Student: What is the target, and where does the binder sit?

Tutor: It is an anti-anti-sigma factor from Rhodocyclales. A helical minibinder of 74 residues lies against a mostly helical surface that mixes leucines with polar and charged side chains. Every structure and binding outcome here comes from prediction, not measurement.

Student: The target sequence is: MNESARSSRDITVSGELTIYTASEWRDRLIGEMAGTDDLRLQLAEVAEIDSAGLQLLLAAKRQASGEGRQLELANPSAAVRGLFDLLRLDAQLTTDALDQESESGQ

The starting binder is: SESLYEQQGKITFKILKQKLKKKGVKKFNITEETAIEKYKKAELDAKDPNERFDKFLKTAQELEKEVLKEIEKQ

Predicted complex (target, then binder):
């Protein structure tokens, strides 16, 4: 069931998103971000995240925006939400997750 | 309006400061300014966005190791 008419590609991020794994995840995301589709990163299965992992997510979102694409950070796990709460990013990321097709689309 | 290295420096500093606070460390060598400066040097040395990411990742690792050393000094 499509919740949006816009073409969007789901990418699941799972396990650790840390200084030890971020390079691997970056390489995977670069491959997945090929093309012109909007993107949705599903973060429910991220068990651990540190400052490097958050850096990757923000950089990916920034790169997509620079290409005129939306990149939604969706369904953050408890670990991811804990980091977002510390940095007070929760409201923006939650809004993006709920309103992908309109509010984040520059 | 903030540069990438400023944003990354502030983010990293805030996370590391919280870690130090939880361990009861009241005095530490890392400041917001020094974190920003390390990311600034990493960005200036990078030739493209891929290398910038790698250098930012290295910078984060170095700062986390410095924090560990401060915790162990107590």
């Amino acid at each position: 069931m499509n919740e949006s008419a816009r073409s969007s590609r789901d990418i699941t991020v799972s396990g650790e998103l840390t200084i030890y794994t971020a390079s691997e995840w970056r390489d995977r995301l670069i491959g997945e971000m090929a093309g012109t589709d909007d993107l949705r990163l599903q973060l429910a299965e991220v068990a651990e995240i540190d400052s490097a992992g958050l850096q990757l997510l923000l950089a990916a979102k920034r790169q997509a925006s620079g290409e005129g694409r939306q990149l939604e950070l969706a369904n953050p796990s408890a670990a991811v939400r804990g980091l977002f709460d510390l940095l007070r990013l929760d409201a923006q990321l939650t809004t993006d997750a709920l309103d992908q097709e309109s509010e984040s689309g520059q | 309006s903030e540069s990438l290295y400023e944003q990354q420096g502030k983010i990293t500093f805030k996370i590391l400061k919280q870690k130090l606070k939880k361990k009861g460390v009241k005095k530490f060598n890392i400041t917001e300014e020094t974190a920003i400066e390390k990311y600034k040097k990493a960005e200036l040395d990078a030739k493209d966005p891929n290398e910038r990411f790698d250098k930012f990742l290295k910078t984060a690792q170095e700062l986390e190791k410095e924090v560990l050393k401060e915790i162990e000094k107590q």

Which parts meet?

Tutor: The binder's first helix faces target Ser51, Gln55, Leu83, Leu86 and Leu87. Its third helix runs from target Ile19 and Arg26 across to Asp50, Ser51, Gln55 and Leu56. Each candidate is compared with the working design, the best so far.

Student: Is predicted binding enhanced by A60P?

Tutor: No, greatly diminished. Binder Ala60, in the third helix, only grazes target Ser51 and Ala52, and with proline no reliable binding arrangement emerges. Proline lacks the backbone hydrogen that a helix needs, so it probably distorts this one.

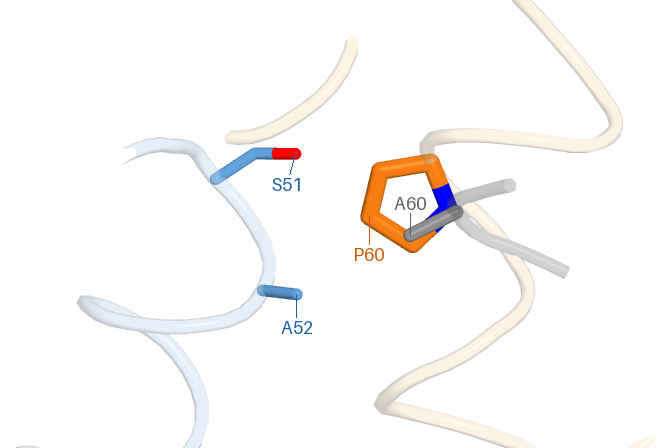
A60P overlaid on the earlier pose near target Ser51 and Ala52, with the old side chain gray, the new one orange and target residues blue. In every panel, a dashed line is a polar contact in that particular model; the text follows the consensus of the predictions, so the two can differ.

Student: Would T12I likely compromise the binder's hold?

Tutor: Yes, the predicted hold weakens. Binder Thr12, in the first helix, brushes target Ser51. Isoleucine presses against it more fully, and binder Ile11 reaches target Leu54. Those gains don't explain the decline, though a polar serine may be a poor partner for a hydrocarbon side chain.

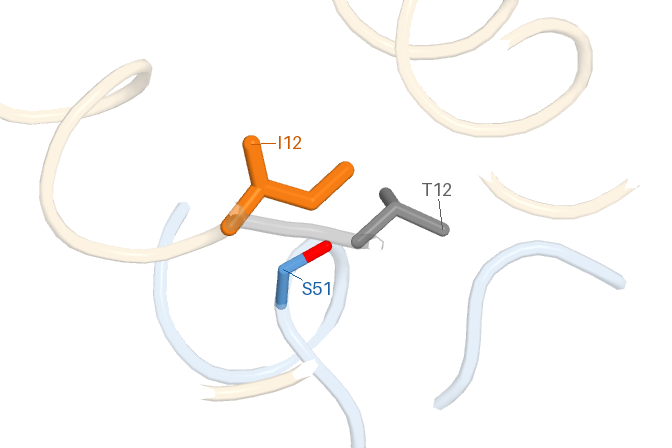
T12I beside target Ser51.

Student: Would the binder bind better or worse after Q8R?

Tutor: Neither, it is predicted to be similar. Binder Gln8, in the first helix, rests against target Gln55. Arginine adds a hydrogen bond there and reaches target Leu58. The binder shifts, letting its Thr12 also bond to Gln55 but bringing its Arg52 near target Arg62. That repulsion may offset the gains.

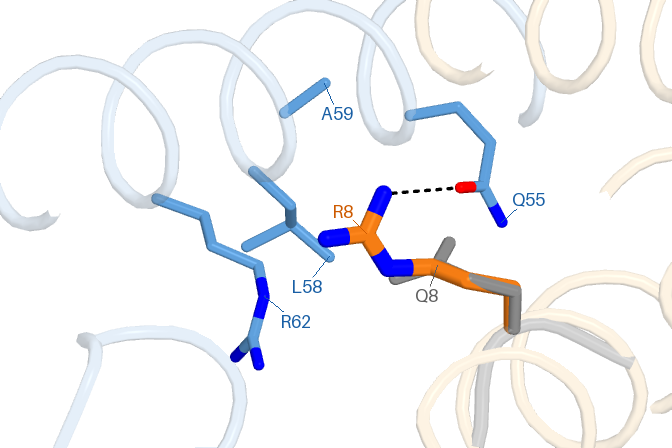
Q8R near target Gln55, Leu58 and Arg62, with the old binder overlaid on the new pose.

Student: Does F56L/L57M enhance predicted binding?

Tutor: No, it is essentially unaltered. In the third helix, position 56 trades contact with target Gln55 for a light touch on Arg62, while 57 moves from target Ile19, Ala22 and Ser23 to Arg26 and Leu56. The repositioned binder gains hydrogen bonds to Gln55 and a salt bridge from its Glu43 to Arg62, apparently exchanging one arrangement for an equivalent one.

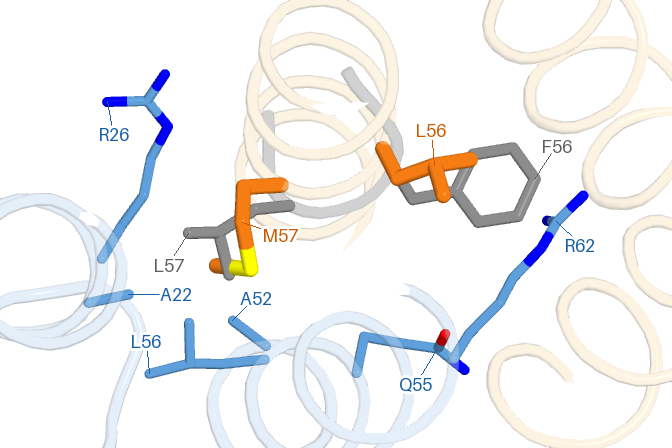
F56L/L57M near target Arg26, Gln55, Leu56 and Arg62, with the old binder overlaid on the new pose.

Student: Is Q18V likely to compromise the hold?

Tutor: Yes, the hold is expected to loosen. Both glutamine and valine at this first-helix position lie against target Leu86, although the binder shifts. The contacts offer no clear reason. Valine's shorter reach or its poorer fit in helices might matter.

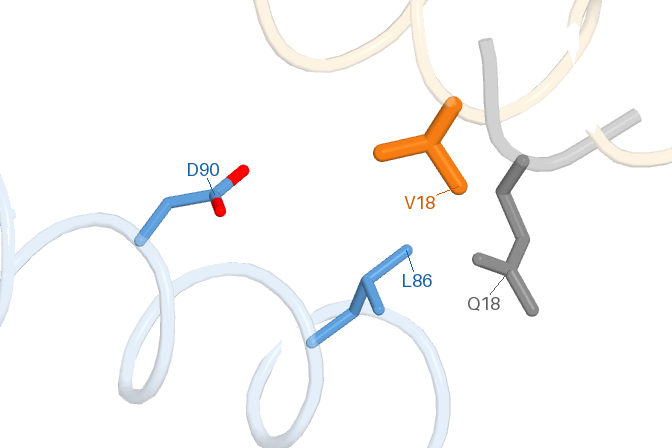
Q18V with target Leu86 and Asp90.

Student: Better or worse after Q8L/K14M?

Tutor: Much worse, in the prediction, which finds no dependable pose. Binder Gln8 meets target Gln55, while binder Lys14 lies along target Leu87 and hydrogen-bonds to the backbone of Leu86. Methionine cannot donate that bond, and leucine puts hydrocarbon beside a polar amide. Either swap could be responsible.

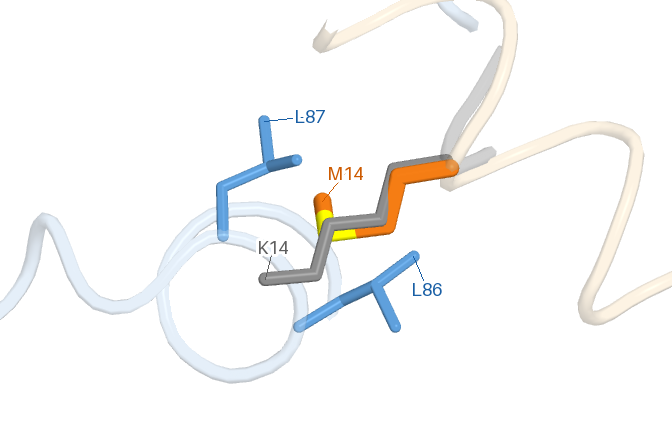
K14M overlaid on the earlier pose near target Leu86 and Leu87.

Student: Is binding expected to be enhanced by E64Q?

Tutor: No, diminished. Binder Glu64, in the third helix, hydrogen-bonds to target Ser51 but sits near the like charge of target Asp50. Glutamine keeps the bond and removes the repulsion, yet the binder shifts and its Leu57 leaves target Ser23. Perhaps a charged carboxylate anchors the serine better than an amide does.

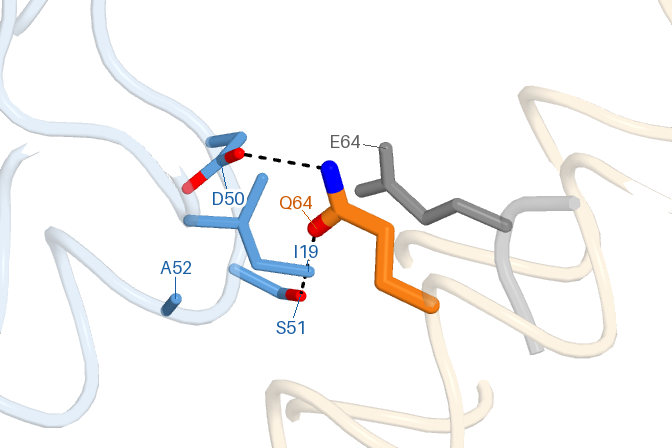
E64Q among target Ile19, Asp50, Ser51 and Ala52.

Student: Would F53L/L57F compromise the hold?

Tutor: Yes, severely, as modelled, and the binder has no convincing placement. Its Phe53 normally covers target Arg26 and Leu56, and its Leu57 fits against target Ile19, Ala22 and Ser23. Moving the ring one helical turn could leave a gap at one spot and crowd the other, but the two effects cannot be separated.

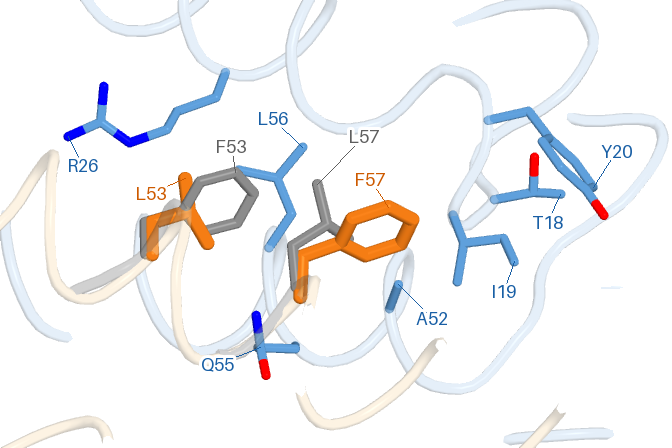
F53L/L57F overlaid on the earlier pose near target Ile19, Arg26 and Leu56.

Student: Would it bind better or worse after Q8D/F56M?

Tutor: Far better, by prediction, and this becomes the working design. Where binder Gln8 simply rested on target Gln55, Asp8 hydrogen-bonds to it and forms a salt bridge with target Arg62. Met56 touches Gln55 more lightly than phenylalanine did. The binder shifts: its Pro49 and Asn50 engage target Gln63, its Phe53 reaches target Ile30, and its Leu57 leaves target Ser23. An acid suits the nearby arginine, but neither swap is tested alone, so the credit belongs to the pair.

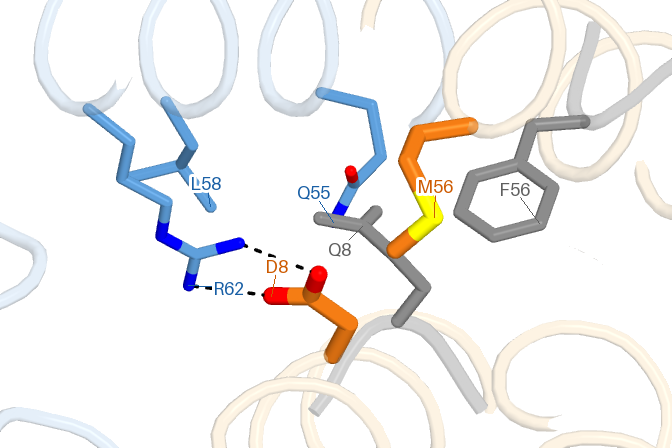
Q8D/F56M with target Gln55, Leu58 and Arg62.

Student: On that background, does Y39E enhance predicted binding?

Tutor: No, it falls sharply. Tyr39, in the binder's second helix, leans on target Gln55, whereas glutamate finds no lasting partner. Binder Met56 and Leu57 pick up contacts, but the newly acquired ones with target Gln63 and Ile30 disappear. The ring may brace the binder in its new position.

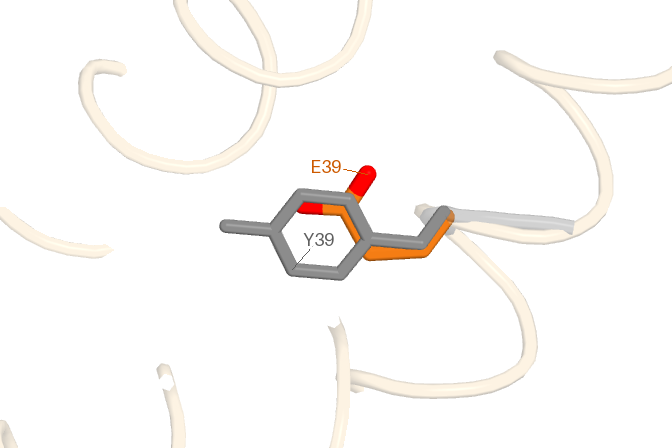
Y39E, with the old binder overlaid on the new pose and no target residue close enough to draw.

Student: Would L16A likely compromise the hold?

Tutor: Yes, the predicted loss is large. Binder Leu16, in the first helix, only skims target Ser51, and alanine falls out of reach. Binder Gln61 gains a bond to the backbone of target Ile19, while binder Leu68 loses contact with that residue. So little direct contact suggests that Leu16 mainly supports the binder's own fold.

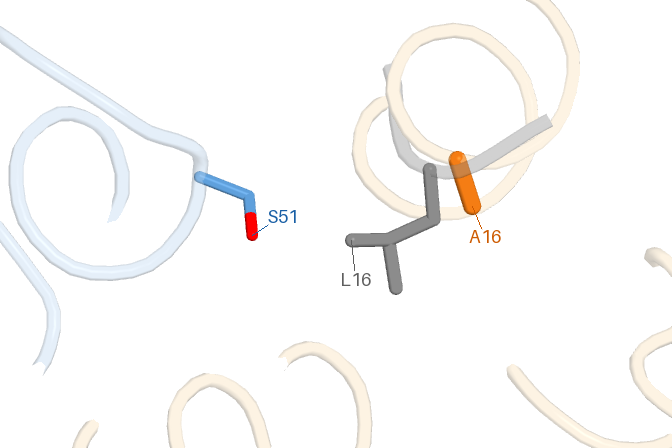
L16A near target Ser51.

Student: Better or worse with E64Y?

Tutor: Far worse, the prediction says. Tyrosine still lies against target Ile19 and Asp50 but loses the hydrogen bond to Ser51. Binder Ala60 and Leu68 also part from target Ala52 and Ile19, respectively, perhaps because of the ring's bulk. As with glutamine, removing the charge beside Asp50 brings no net benefit.

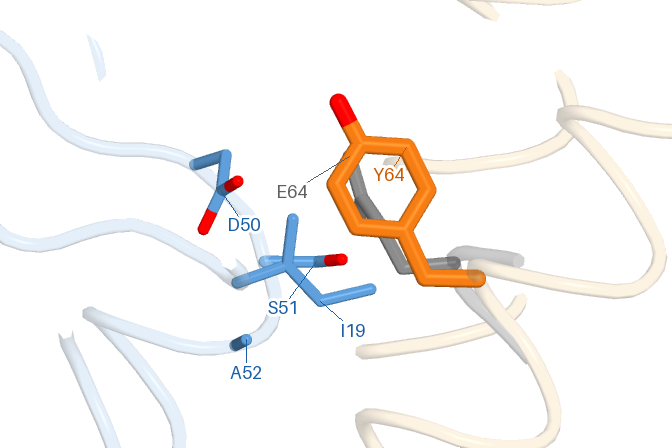
E64Y among target Ile19, Asp50, Ser51 and Ala52.

Student: Is modelled binding enhanced by K19P/Q61I?

Tutor: No, heavily diminished, with no trustworthy pose. Binder Lys19 lightly meets target Asp50, and binder Gln61 touches target Ile19 while hydrogen-bonding to Ser23. Proline could break the first helix, and branched isoleucine might fit poorly in the third. This pair cannot tell us which matters.

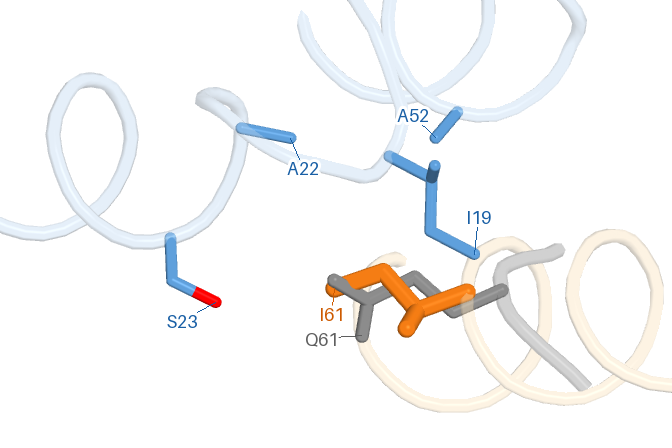
Q61I near target Ile19, Ala22 and Ser23.

Student: Would D54V compromise the hold?

Tutor: Unlikely; the predicted hold stays about the same. Binder Asp54, in the third helix, forms a salt bridge with target Arg26. Valine nestles against that arginine instead, and binder Gln61 gains a bond to the backbone of target Ile19. The salt bridge appears replaceable, perhaps because arginine also offers a hydrocarbon stem.

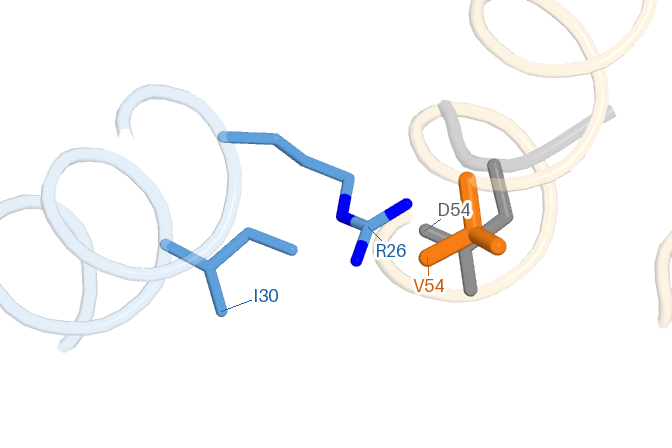
D54V with target Arg26 and Ile30.

Student: Would it bind better or worse after I11Q?

Tutor: Neither, the prediction is similar. Binder Ile11, in the first helix, contacts target Leu87 and Leu93, and glutamine keeps only Leu87. Binder Pro49 leaves target Gln63, but binder Met56, Leu57 and Glu64 gain contacts with target Gln55, Ala52 and the Ser51 backbone, respectively, which may compensate.

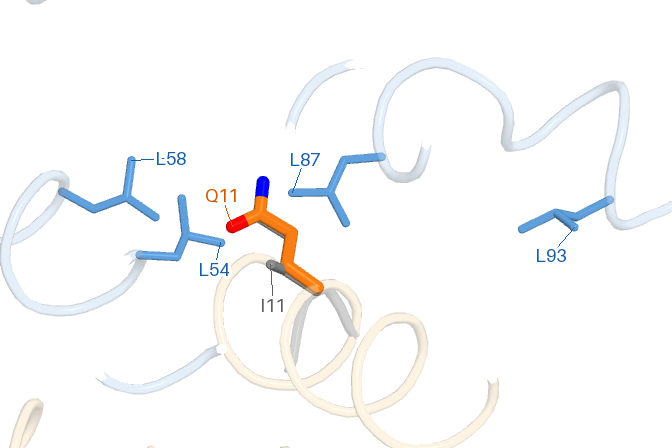
I11Q among target Leu54, Leu58, Leu87 and Leu93.

Student: Does K55L enhance predicted binding?

Tutor: No, it is essentially unchanged. Although binder position 55 is in the third helix, neither lysine nor leucine there keeps in contact with the target, so its chemistry probably matters little to the interface.

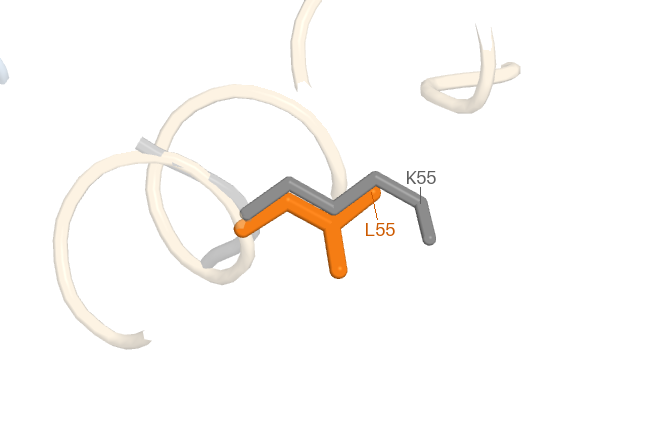
K55L, with no target residue close enough to draw.

Student: Would Q61M likely compromise the hold?

Tutor: Unlikely; the hold is predicted to tighten, and this becomes the working design. Methionine gives up binder Gln61's hydrogen bond to target Ser23 but stays against Ile19. Binder Glu64 adds a bond to the backbone of target Ser51, while binder Ala60 leaves target Ala52. A flexible, nonpolar chain plausibly suits Ile19 better than an amide.

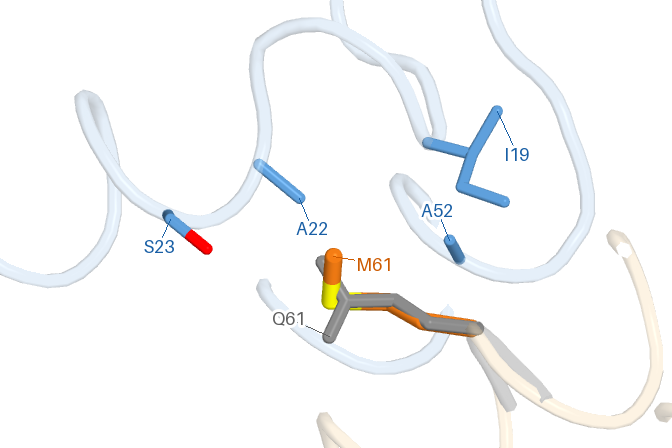
Q61M near target Ile19, Ala22 and Ser23.

Student: Better or worse after P49F/D54F?

Tutor: Much worse, as computed. In the third helix, Phe49 meets target Gln63 more fully than proline did, and Phe54 trades the salt bridge for contact with target Arg26 and Ile30. Binder Ala60 regains target Ala52, but binder Phe53 loses target Gln63. Valine was tolerated at 54, so the lost bridge alone is an unlikely cause. Crowding by the rings, or losing proline near the helix's start, could contribute.

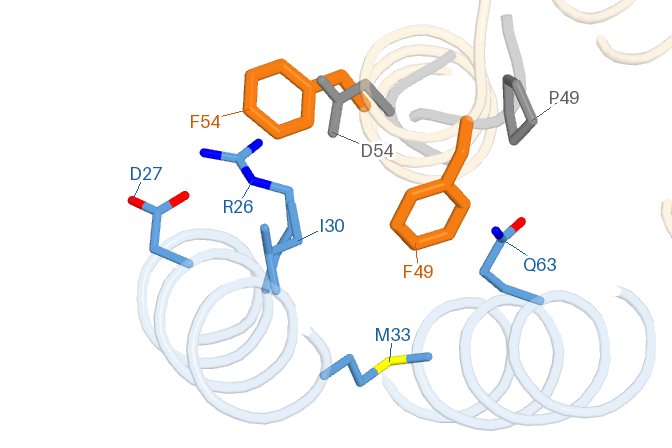
P49F/D54F near target Arg26, Ile30 and Gln63.

Student: Which design comes out best overall?

Tutor: The one carrying Q8D/F56M/Q61M, with a confidently modelled interface and far better predicted binding than the start: SESLYEQDGKITFKILKQKLKKKGVKKFNITEETAIEKYKKAELDAKDPNERFDKMLKTAMELEKEVLKEIEKQ

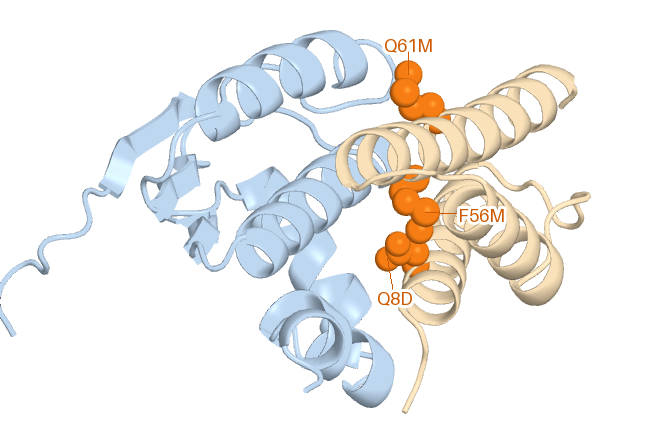
The final complex, with the target pale blue, the binder pale orange and side chains that differ from the start as orange spheres.

Student: So what does this target want from a binder?

Tutor: The predictions favor nonpolar contact supported by well-placed polar groups. In the binder's first helix, Ile15, Lys14 and Gln18 cover the patch formed by target Leu83, Leu86 and Leu87. Binder Asp8, favored together with Met56, engages target Gln55 and Arg62, and the ring of binder Tyr39 supports the Gln55 contact.

In the third helix, they favor aromatic Phe53 and aliphatic Leu57 against target Arg26 and Leu56, Asn50 bonding to target Gln63, flexible Met61 on target Ile19, and Glu64 at target Ser51, despite the neighboring acid. Binder positions 11, 54 and 55 allow some freedom.

They disfavor proline within the helices, trimming binder Leu16, replacing Tyr39 with an acid, exchanging Glu64 for an amide or a ring, and adding rings at 49 and 54 together. Greasier side chains at binder 12 and 18 also fare worse, so extra hydrophobic contact alone does not ensure better predicted binding.